The target is a DUF7662 domain-containing protein from Bacillales: MRGEKYLQLQQFLKSNGSECITLSFGNIEMILGFKLPDSAYKYSAWWSNNIGSHTQAHSWVDAGYKTQSIQLGNQVIFKKDIIR

The starting binder is an antibody Fv: VH: EVKLHQSGAELVNPGASVKISCKAPGYIFVDQETEWVKQRPGHGLEWIGEIDPEDGDTNYNEKFKDKATFTADTSSNTAYMQLSSLTSDDSAVYYCAKGFFKYWGQGTTVTVSS VL: DIELTQSPSSMYASLGERVTITCKASQDISNWLNWFQQKPGKSPKTLIYHATFLQDGVPSRFSGSGSGQDYSLIISSLEFEDMGIYYCLQLYSSTRTFGGGTKLELK

The two are predicted to dock like this:
Amino acid sequence: MRGEKYLQLQQFLKSNGSECITLSFGNIEMILGFKLPDSAYKYSAWWSNNIGSHTQAHSWVDAGYKTQSIQLGNQVIFKKDIIR
Amino acid sequence: EVKLHQSGAELVNPGASVKISCKAPGYIFVDQETEWVKQRPGHGLEWIGEIDPEDGDTNYNEKFKDKATFTADTSSNTAYMQLSSLTSDDSAVYYCAKGFFKYWGQGTTVTVSS
Amino acid sequence: DIELTQSPSSMYASLGERVTITCKASQDISNWLNWFQQKPGKSPKTLIYHATFLQDGVPSRFSGSGSGQDYSLIISSLEFEDMGIYYCLQLYSSTRTFGGGTKLELK
């Protein structure tokens, strides 16, 4: 019974609720309780909002956010996705 | 709330070994390293080391590399620390932690008799 | 190993007082620092993770600040239940290290 690997990021974003949330890579890893994979550091595509091809995207898309700005190895900006 | 459950207190003879368990909810066990910490009465906290339960990789504090051995069993969501060649200096409370120390076990007291 | 120096080693404070406890690292640890509270006979409880993030269920009177080598835990208004020993931990290095602790006593 393995849970969704990035669920704790989803829970954090849901409970935060701010319009715009900036998290460093270190912030994200501490929220998760483990290090991000090398691909998260190397490729902005890892942070794609496409939940069909990037299952980790569930952790922010299902919390109502999208990645808006990616500085690899440094920070990610999550923006509330206003879909009416 | 996440709770880690450790095995019960141990009273052991000098020179013996003891094995302490730390059980976590399955949904976090494989993804998060298990950390082990020692606390003697009146002393602070000492990091013993950690084990990655997914691949079994270990990282020991040099001070404890000849004292502690870590294992993990994914089928039972349980990590273990074995302490060997026990002396009175090994009498302490031992904690496990996970999630980069966001979650702690209740502690296991080991008493090495004289 | 990265040394963490906590100050003070012990202190007395009154109810309602603002309390500041410091942790100085021997090198830059890039906010990879957690704060814990330990009450007598209990396991450590995480208060602050990654220097400034409040752990779920921890009262908002607790906050963390700092960067680089210099970090602080702040209790904005001390309450009776806040007595205990406070520790910092760095997770920047693969060899984790704790500070020596700060004992906080009433009065």

Numbering is sequential along each chain, without an antibody scheme. The site centers on the target's helical G26–L32 stretch and the G33–K35 loop after it, with K5, Q8 and F12 contributing from another helix. Heavy CDR-H3 covers target E29–K35, CDR-H1 reaches K5 and the loop, and light-chain aromatics line the helix around M30. All structures and effects described here come from computational prediction, and none has been confirmed by experiment.

## Design 1

Heavy Q32G/F100I/Y103N is combined with light Y49F. Heavy Q32 hydrogen-bonds to the target L32 backbone and touches G33, F100 lies across E29, M30 and G33–K35, and Y103 hydrogen-bonds to Q8. Light Y49 rests against target M30 and I31.

The set is predicted to be severely damaging, and no reliable complex emerges. Losing polar anchors and a broad ring together probably removes too much, though no single mutation can be blamed.

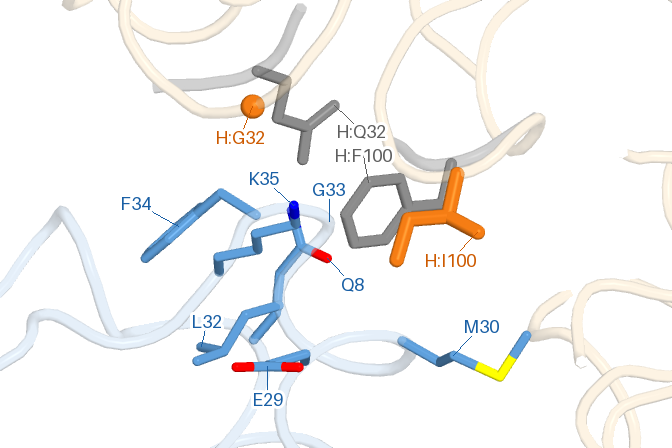
Heavy F100I and Q32G near target Q8, M30 and L32–K35, with old side chains gray, new ones orange and target residues blue. The close-ups each come from a single predicted structure, whose polar contacts are dashed; a bond that most other predictions lack is treated as absent in the text.

## Design 2

Heavy F100M and light Y49F alter the rings that flank target M30, the first also reaching the G33–K35 loop and the second I31.

This design ranks far lower than the parent sequence, with no dependable binding geometry. Flexible methionine may replace a flat ring poorly, or the tyrosine hydroxyl may matter.

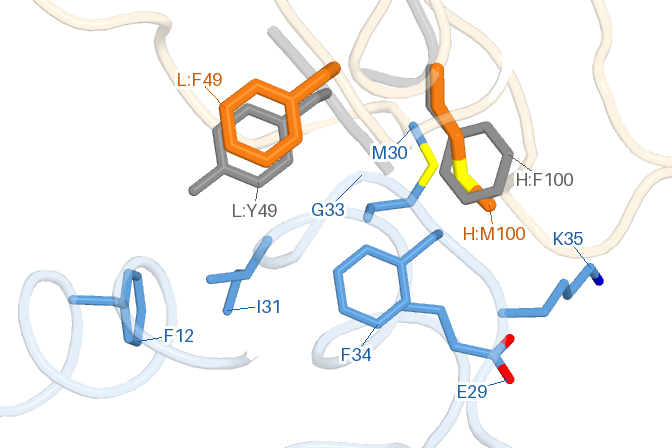
Heavy F100M and light Y49F beside target F12, E29–I31 and G33–K35.

## Design 3

Light F53V acts alone on a CDR-L2 residue that contacts target F12, L23 and N27.

It is expected to reduce affinity sharply, and the binder's placement becomes uncertain. Short, β-branched valine probably cannot reach far enough to cover this largely hydrophobic patch.

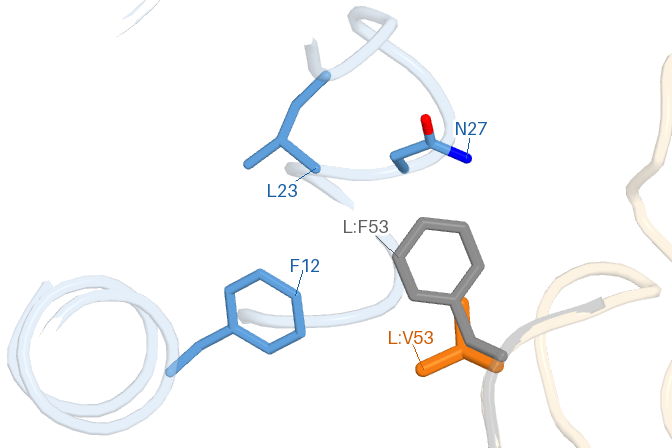
Light F53V, overlaid on the parent pose, near target F12, L23 and N27.

## Design 4

Heavy F100M now accompanies light Y49N, changing the cover over target E29, M30 and the loop, and the contact with M30 and I31.

The pair is predicted to be strongly deleterious, leaving no trustworthy pose. Small, polar asparagine seems ill suited to methionine and isoleucine, although F100M, shared with design 2, could account for both results.

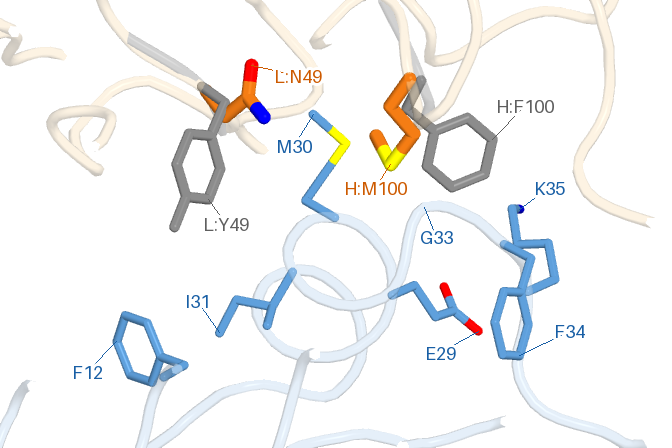
Heavy F100M and light Y49N, overlaid on the parent pose, near target E29–I31 and G33–K35.

## Design 5

Heavy F100Y adds a hydroxyl to the ring over target M30 and the loop. Light F53P replaces the ring against target F12, L23 and N27.

Predicted binding is greatly diminished, and the complex is unresolved. Proline has little reach and constrains the backbone, which could be explanation enough, so this says little about tyrosine at heavy 100.

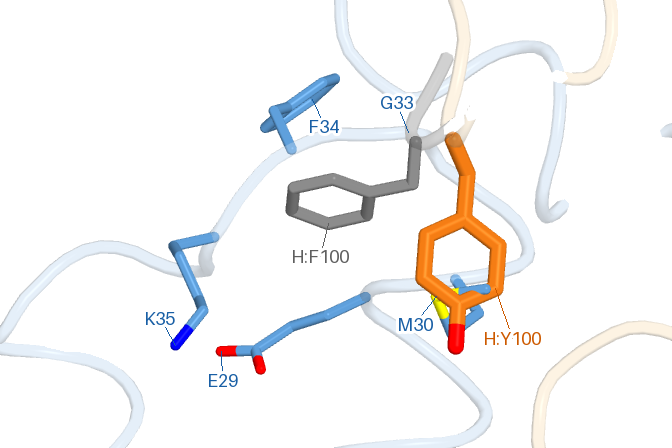
Heavy F100Y, overlaid on the parent pose, with target E29, M30 and G33–K35.

## Design 6

Heavy K102M is paired with light L91G. Heavy K102 hydrogen-bonds to the backbone of target M30 and I31, while light L91 only grazes M30.

The design falls far below the parent sequence in rank and has no credible pose. Carbonyls at the end of a helix suit a positively charged donor, a role methionine cannot fill. Glycine may also loosen CDR-L3.

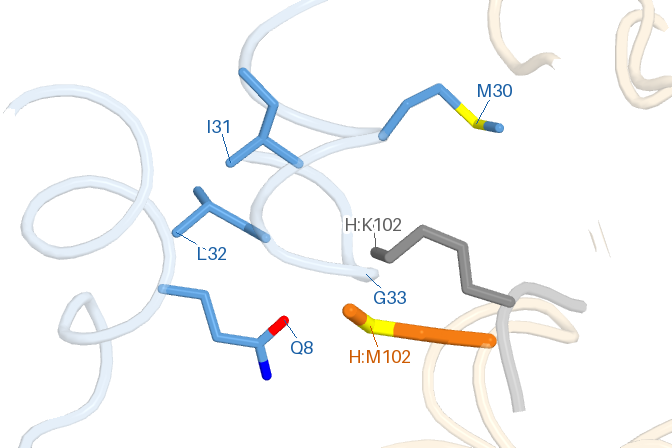
Heavy K102M, overlaid on the parent pose, near target Q8 and M30–G33.

## Design 7

Heavy G26S/G99N/Y103A comes with light F53E. Heavy G26 has no consistent target contact, G99 skims M30 and G33, and Y103 bonds to Q8. Light F53 meets target F12, L23 and N27.

A large loss of affinity is expected, with no settled orientation. Plausible causes include a charge beside hydrophobic residues, the missing tyrosine hydroxyl and crowding at heavy 99.

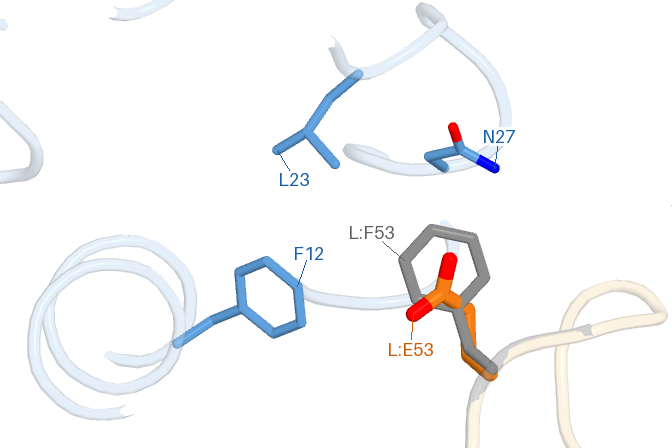
Light F53E, overlaid on the parent pose, facing target F12, L23 and N27.

## Design 8

Heavy D31Y changes a residue lying against target K5 and F34. Light F53L changes the one against target F12, L23 and N27.

The pair is predicted to be advantageous and becomes the parent sequence. Heavy Y31 keeps the same partners, light L53 now lies against target N27 and I31, and heavy I28 gains contact with Q8. Tyrosine may cover the lysine stem and phenylalanine ring better, while leucine, longer than valine, appears able to find a hydrophobic seat on the helix. Their separate contributions are unknown.

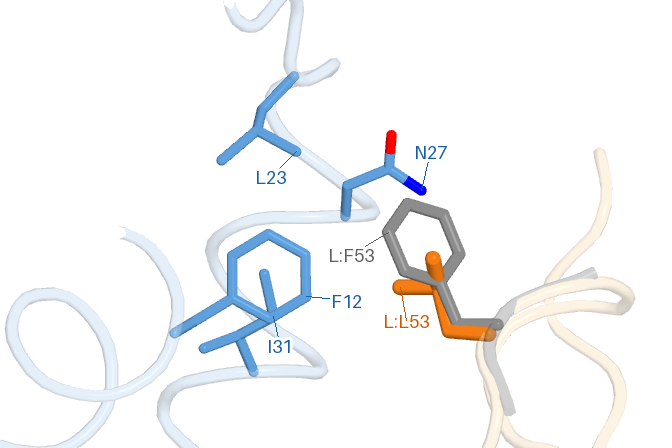
Light F53L among target F12, L23, N27 and I31.

## Design 9

Heavy Q32E/K102R alters the side chains that hydrogen-bond to the target backbone, Q32 at L32 and K102 at M30 and I31.

This combination is predicted to be highly damaging and yields no reliable pose. Arginine can still donate hydrogen bonds, whereas glutamate cannot and would face a carbonyl with negative charge. Q32E is therefore the likelier cause.

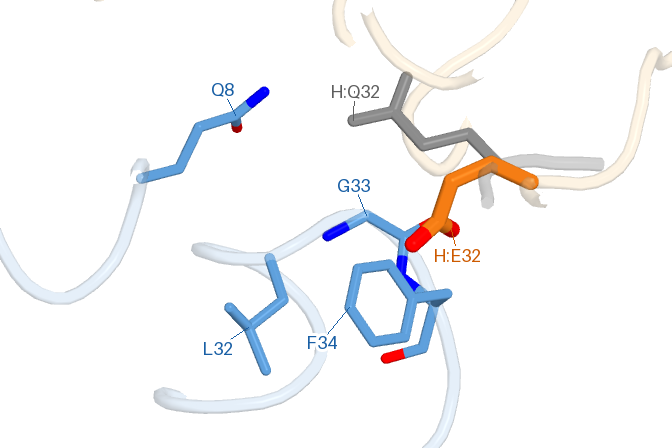
Heavy Q32E, overlaid on the parent pose, near target Q8 and L32–F34.

## Design 10

In heavy Y27R/F100I, the old tyrosine contacts target E4 and L7, and the old phenylalanine spans E29, M30 and the loop.

The result ranks much lower, and the binder cannot be placed with confidence. Isoleucine probably lacks the flat face needed over target G33, though arginine at heavy 27 could also disturb CDR-H1.

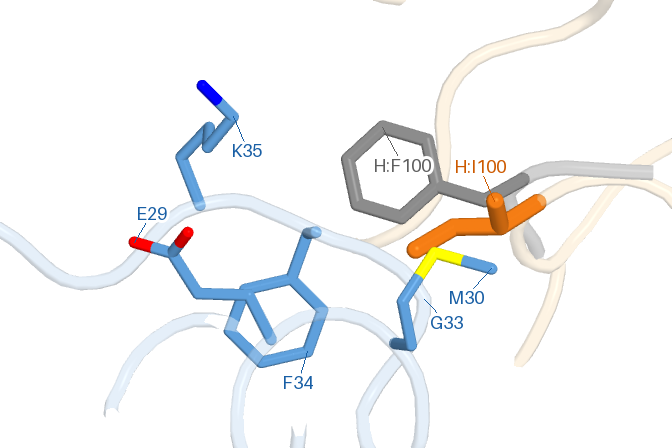
Heavy F100I, overlaid on the parent pose, against target E29, M30 and G33–K35.

## Design 11

Heavy E54F/K102Y joins light N34Y/L91F. Heavy E54 forms a salt bridge with target K5, and K102 bonds to the M30 and I31 backbone. Light N34 and L91 sit at the fringe of target M30.

These mutations are predicted to diminish binding drastically, with no convincing complex. The new rings remove charged interactions and may overfill the space around M30.

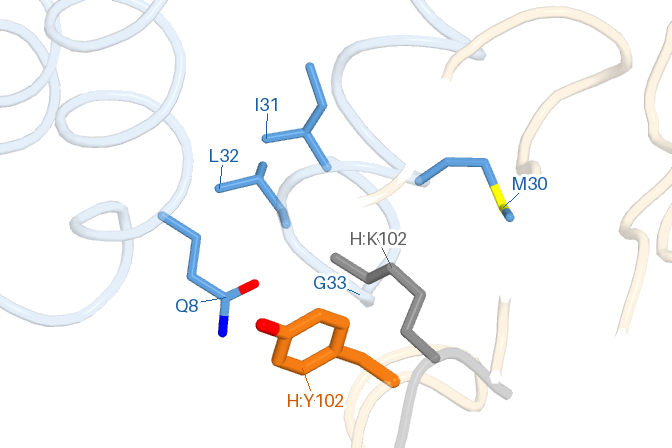
Heavy K102Y, overlaid on the parent pose, beside target Q8 and M30–G33.

## Design 12

Heavy V30I slightly enlarges a CDR-H1 residue that has no persistent target contact.

It is expected to enhance affinity and is carried into the parent sequence. Heavy I30 still makes no regular contact. Elsewhere, light W32 gains target E29 and heavy I28 loses Q8. A small shift in loop shape is possible, but the contacts do not explain the gain.

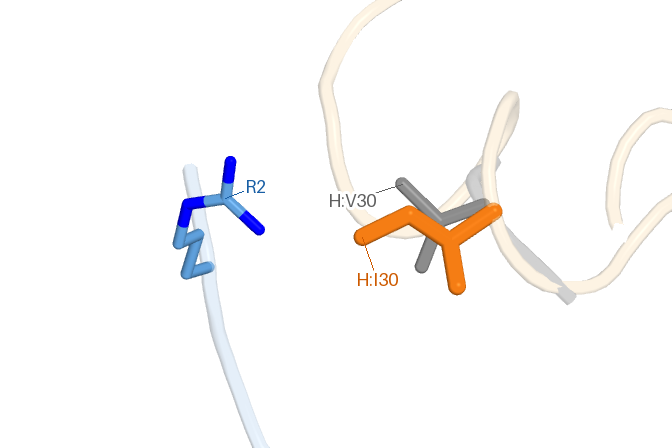
Heavy V30I with target R2.

## Design 13

Heavy Y31F/G99S is tested with light L33Q/Y49V. Heavy Y31 touches target K5 and F34, and G99 lies marginally against M30 and G33. Light L33 has no stable target contact, while Y49 covers M30 and I31.

The prediction is strongly deleterious, and the pose is indeterminate. Valine may leave the hydrophobic helix face uncovered, serine may crowd CDR-H3, and glutamine may unsettle CDR-L1.

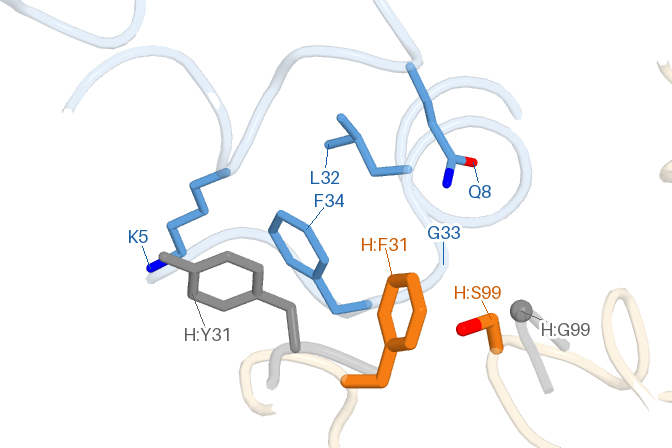
Heavy Y31F and G99S near target K5, Q8 and L32–F34.

## Design 14

Light W32I/L53F replaces the tryptophan against target G26, E29, M30 and K35, and reverts the leucine against N27 and I31.

Affinity is expected to drop steeply. Light F53 recovers its contacts with target F12, L23 and N27, but I32 makes no lasting contact. The loss of the broad indole is the probable main cause, although the reversion may contribute.

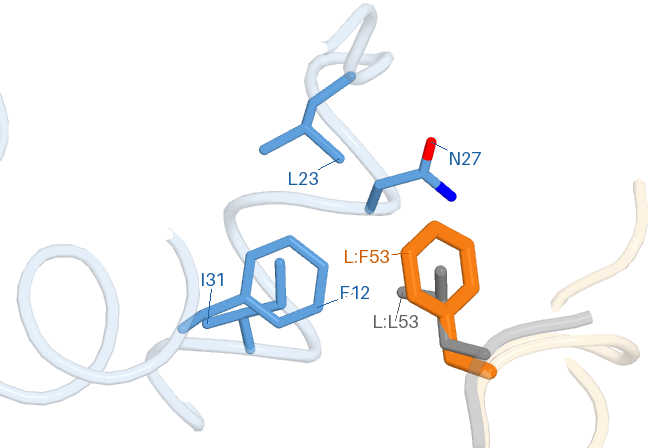
Light L53F with target F12, L23, N27 and I31.

## Design 15

Light L33F enlarges a CDR-L1 residue with no regular target contact.

The mutation is predicted to be neutral, and the parent sequence is unchanged. Light F33 just brushes target M30, while heavy K102 loses a hydrogen bond it makes to Q8 in the parent. The ring seems to fit without adding useful interface.

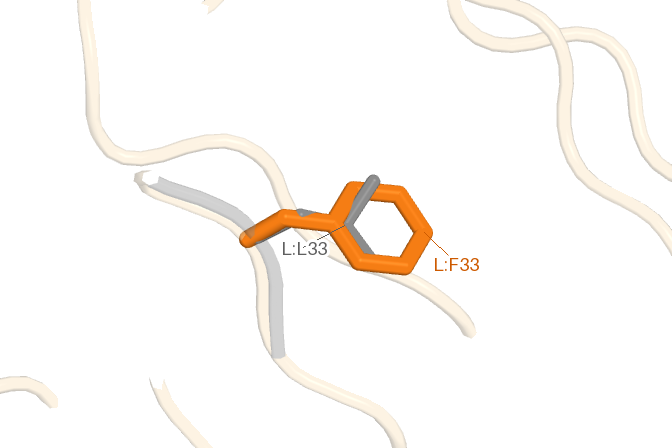
Light L33F, with no target residue close enough to be drawn.

## Design 16

Heavy G26A/I30L/Y31F/F100Q changes G26 and I30, which lack consistent target contacts, Y31 against target K5 and F34, and F100 over E29, M30 and the loop.

It ranks far lower and gives no dependable complex. Polar, flexible glutamine is probably a poor substitute for the central ring, though the CDR-H1 mutations cannot be excluded as causes.

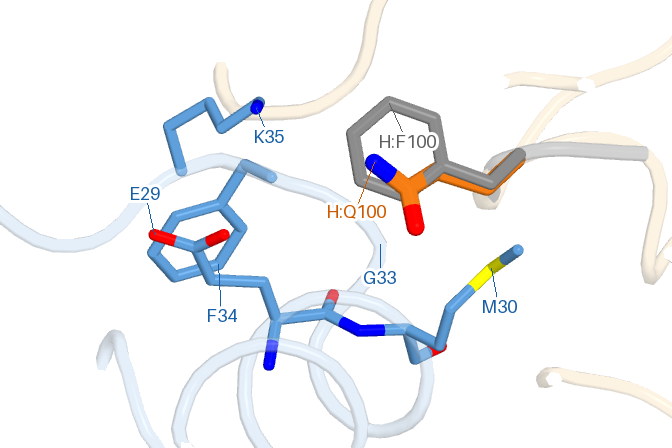
Heavy F100Q, overlaid on the parent pose, over target E29, M30 and G33–K35.

## Design 17

Heavy I30K/Y31D/D52L is combined with light Q55N. Of the old residues, only heavy Y31 consistently touches the target, at K5 and F34.

The set is predicted to be tolerated, with no clear gain, and is not carried forward. Heavy D31 keeps those partners, and the other new residues make no stable contact. Heavy Q32 gains a hydrogen bond to target Q8, K102 loses its own, and F100 loses K35. These peripheral positions appear permissive, although opposing effects could be canceling.

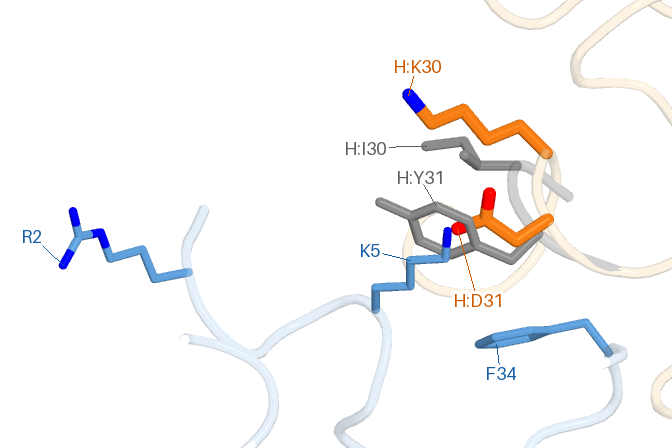
Heavy Y31D and I30K near target R2, K5 and F34.

## Design 18

Heavy K102R comes with light L33F/Y92D/T95S. Heavy K102 hydrogen-bonds to target Q8 and the backbone of M30 and I31, while the light residues have no persistent target contact.

The combination is predicted to boost binding and is adopted. Heavy R102 keeps the backbone bonds, and Q32 takes over the bond to Q8. Light F33 grazes target M30, and D92 and S95 make no regular contact. Arginine's guanidinium may suit the helix-end carbonyls well, but it is not tested alone, and L33F by itself is predicted to be neutral. The result also supports Q32E as the problem in design 9.

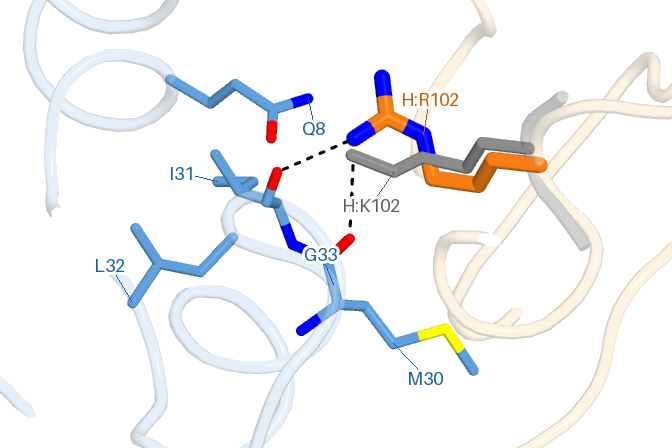
Heavy K102R beside target Q8 and M30–G33.

## The resulting sequence

Design 18 is the best overall, ranking far higher than the start with a confidently predicted interface. It carries heavy V30I/D31Y/K102R and light L33F/F53L/Y92D/T95S.

Its sequence is: VH: EVKLHQSGAELVNPGASVKISCKAPGYIFIYQETEWVKQRPGHGLEWIGEIDPEDGDTNYNEKFKDKATFTADTSSNTAYMQLSSLTSDDSAVYYCAKGFFRYWGQGTTVTVSS VL: DIELTQSPSSMYASLGERVTITCKASQDISNWFNWFQQKPGKSPKTLIYHATLLQDGVPSRFSGSGSGQDYSLIISSLEFEDMGIYYCLQLDSSSRTFGGGTKLELK

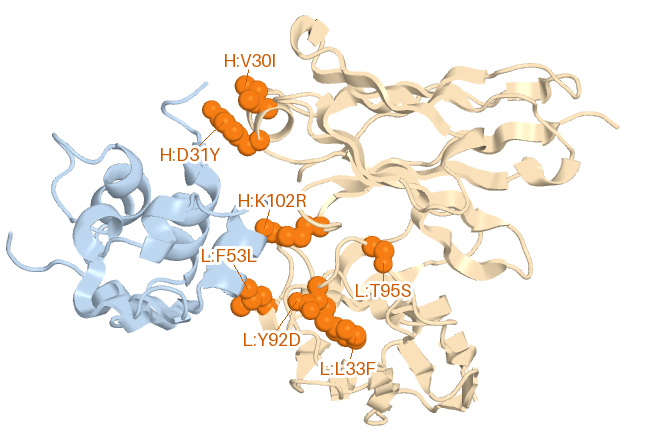
The final complex, with the target pale blue, the binder pale orange and side chains that differ from the start as orange spheres.

## What the target wants

The predictions favor an aromatic enclosure around target M30, formed by heavy F100 and light W32, Y49 and H50, with light L91 alongside. Heavy F100 extends over the G33–K35 loop, and light H50 also hydrogen-bonds to N27. Every design replacing heavy F100, light W32 or light Y49 ranks far lower, though always with other mutations present.

At the end of that helix, the models favor hydrogen-bond donors: arginine or lysine at heavy 102 for the M30 and I31 backbone, and glutamine at heavy 32 for the L32 backbone. Heavy Q32 and Y103 also engage target Q8. Acidic or nonpolar replacements at these donor positions appear best avoided.

Light 53 favors a hydrophobic side chain with reach, such as leucine or phenylalanine. Valine alone is predicted to be very damaging, and designs with proline or glutamate also rank far lower. The edge is more forgiving: heavy 31 accepts tyrosine or aspartate against target K5 and F34, and isoleucine is favored over valine at heavy 30. Overall, the predictions favor keeping the central rings and backbone hydrogen bonds while refining the residues around them.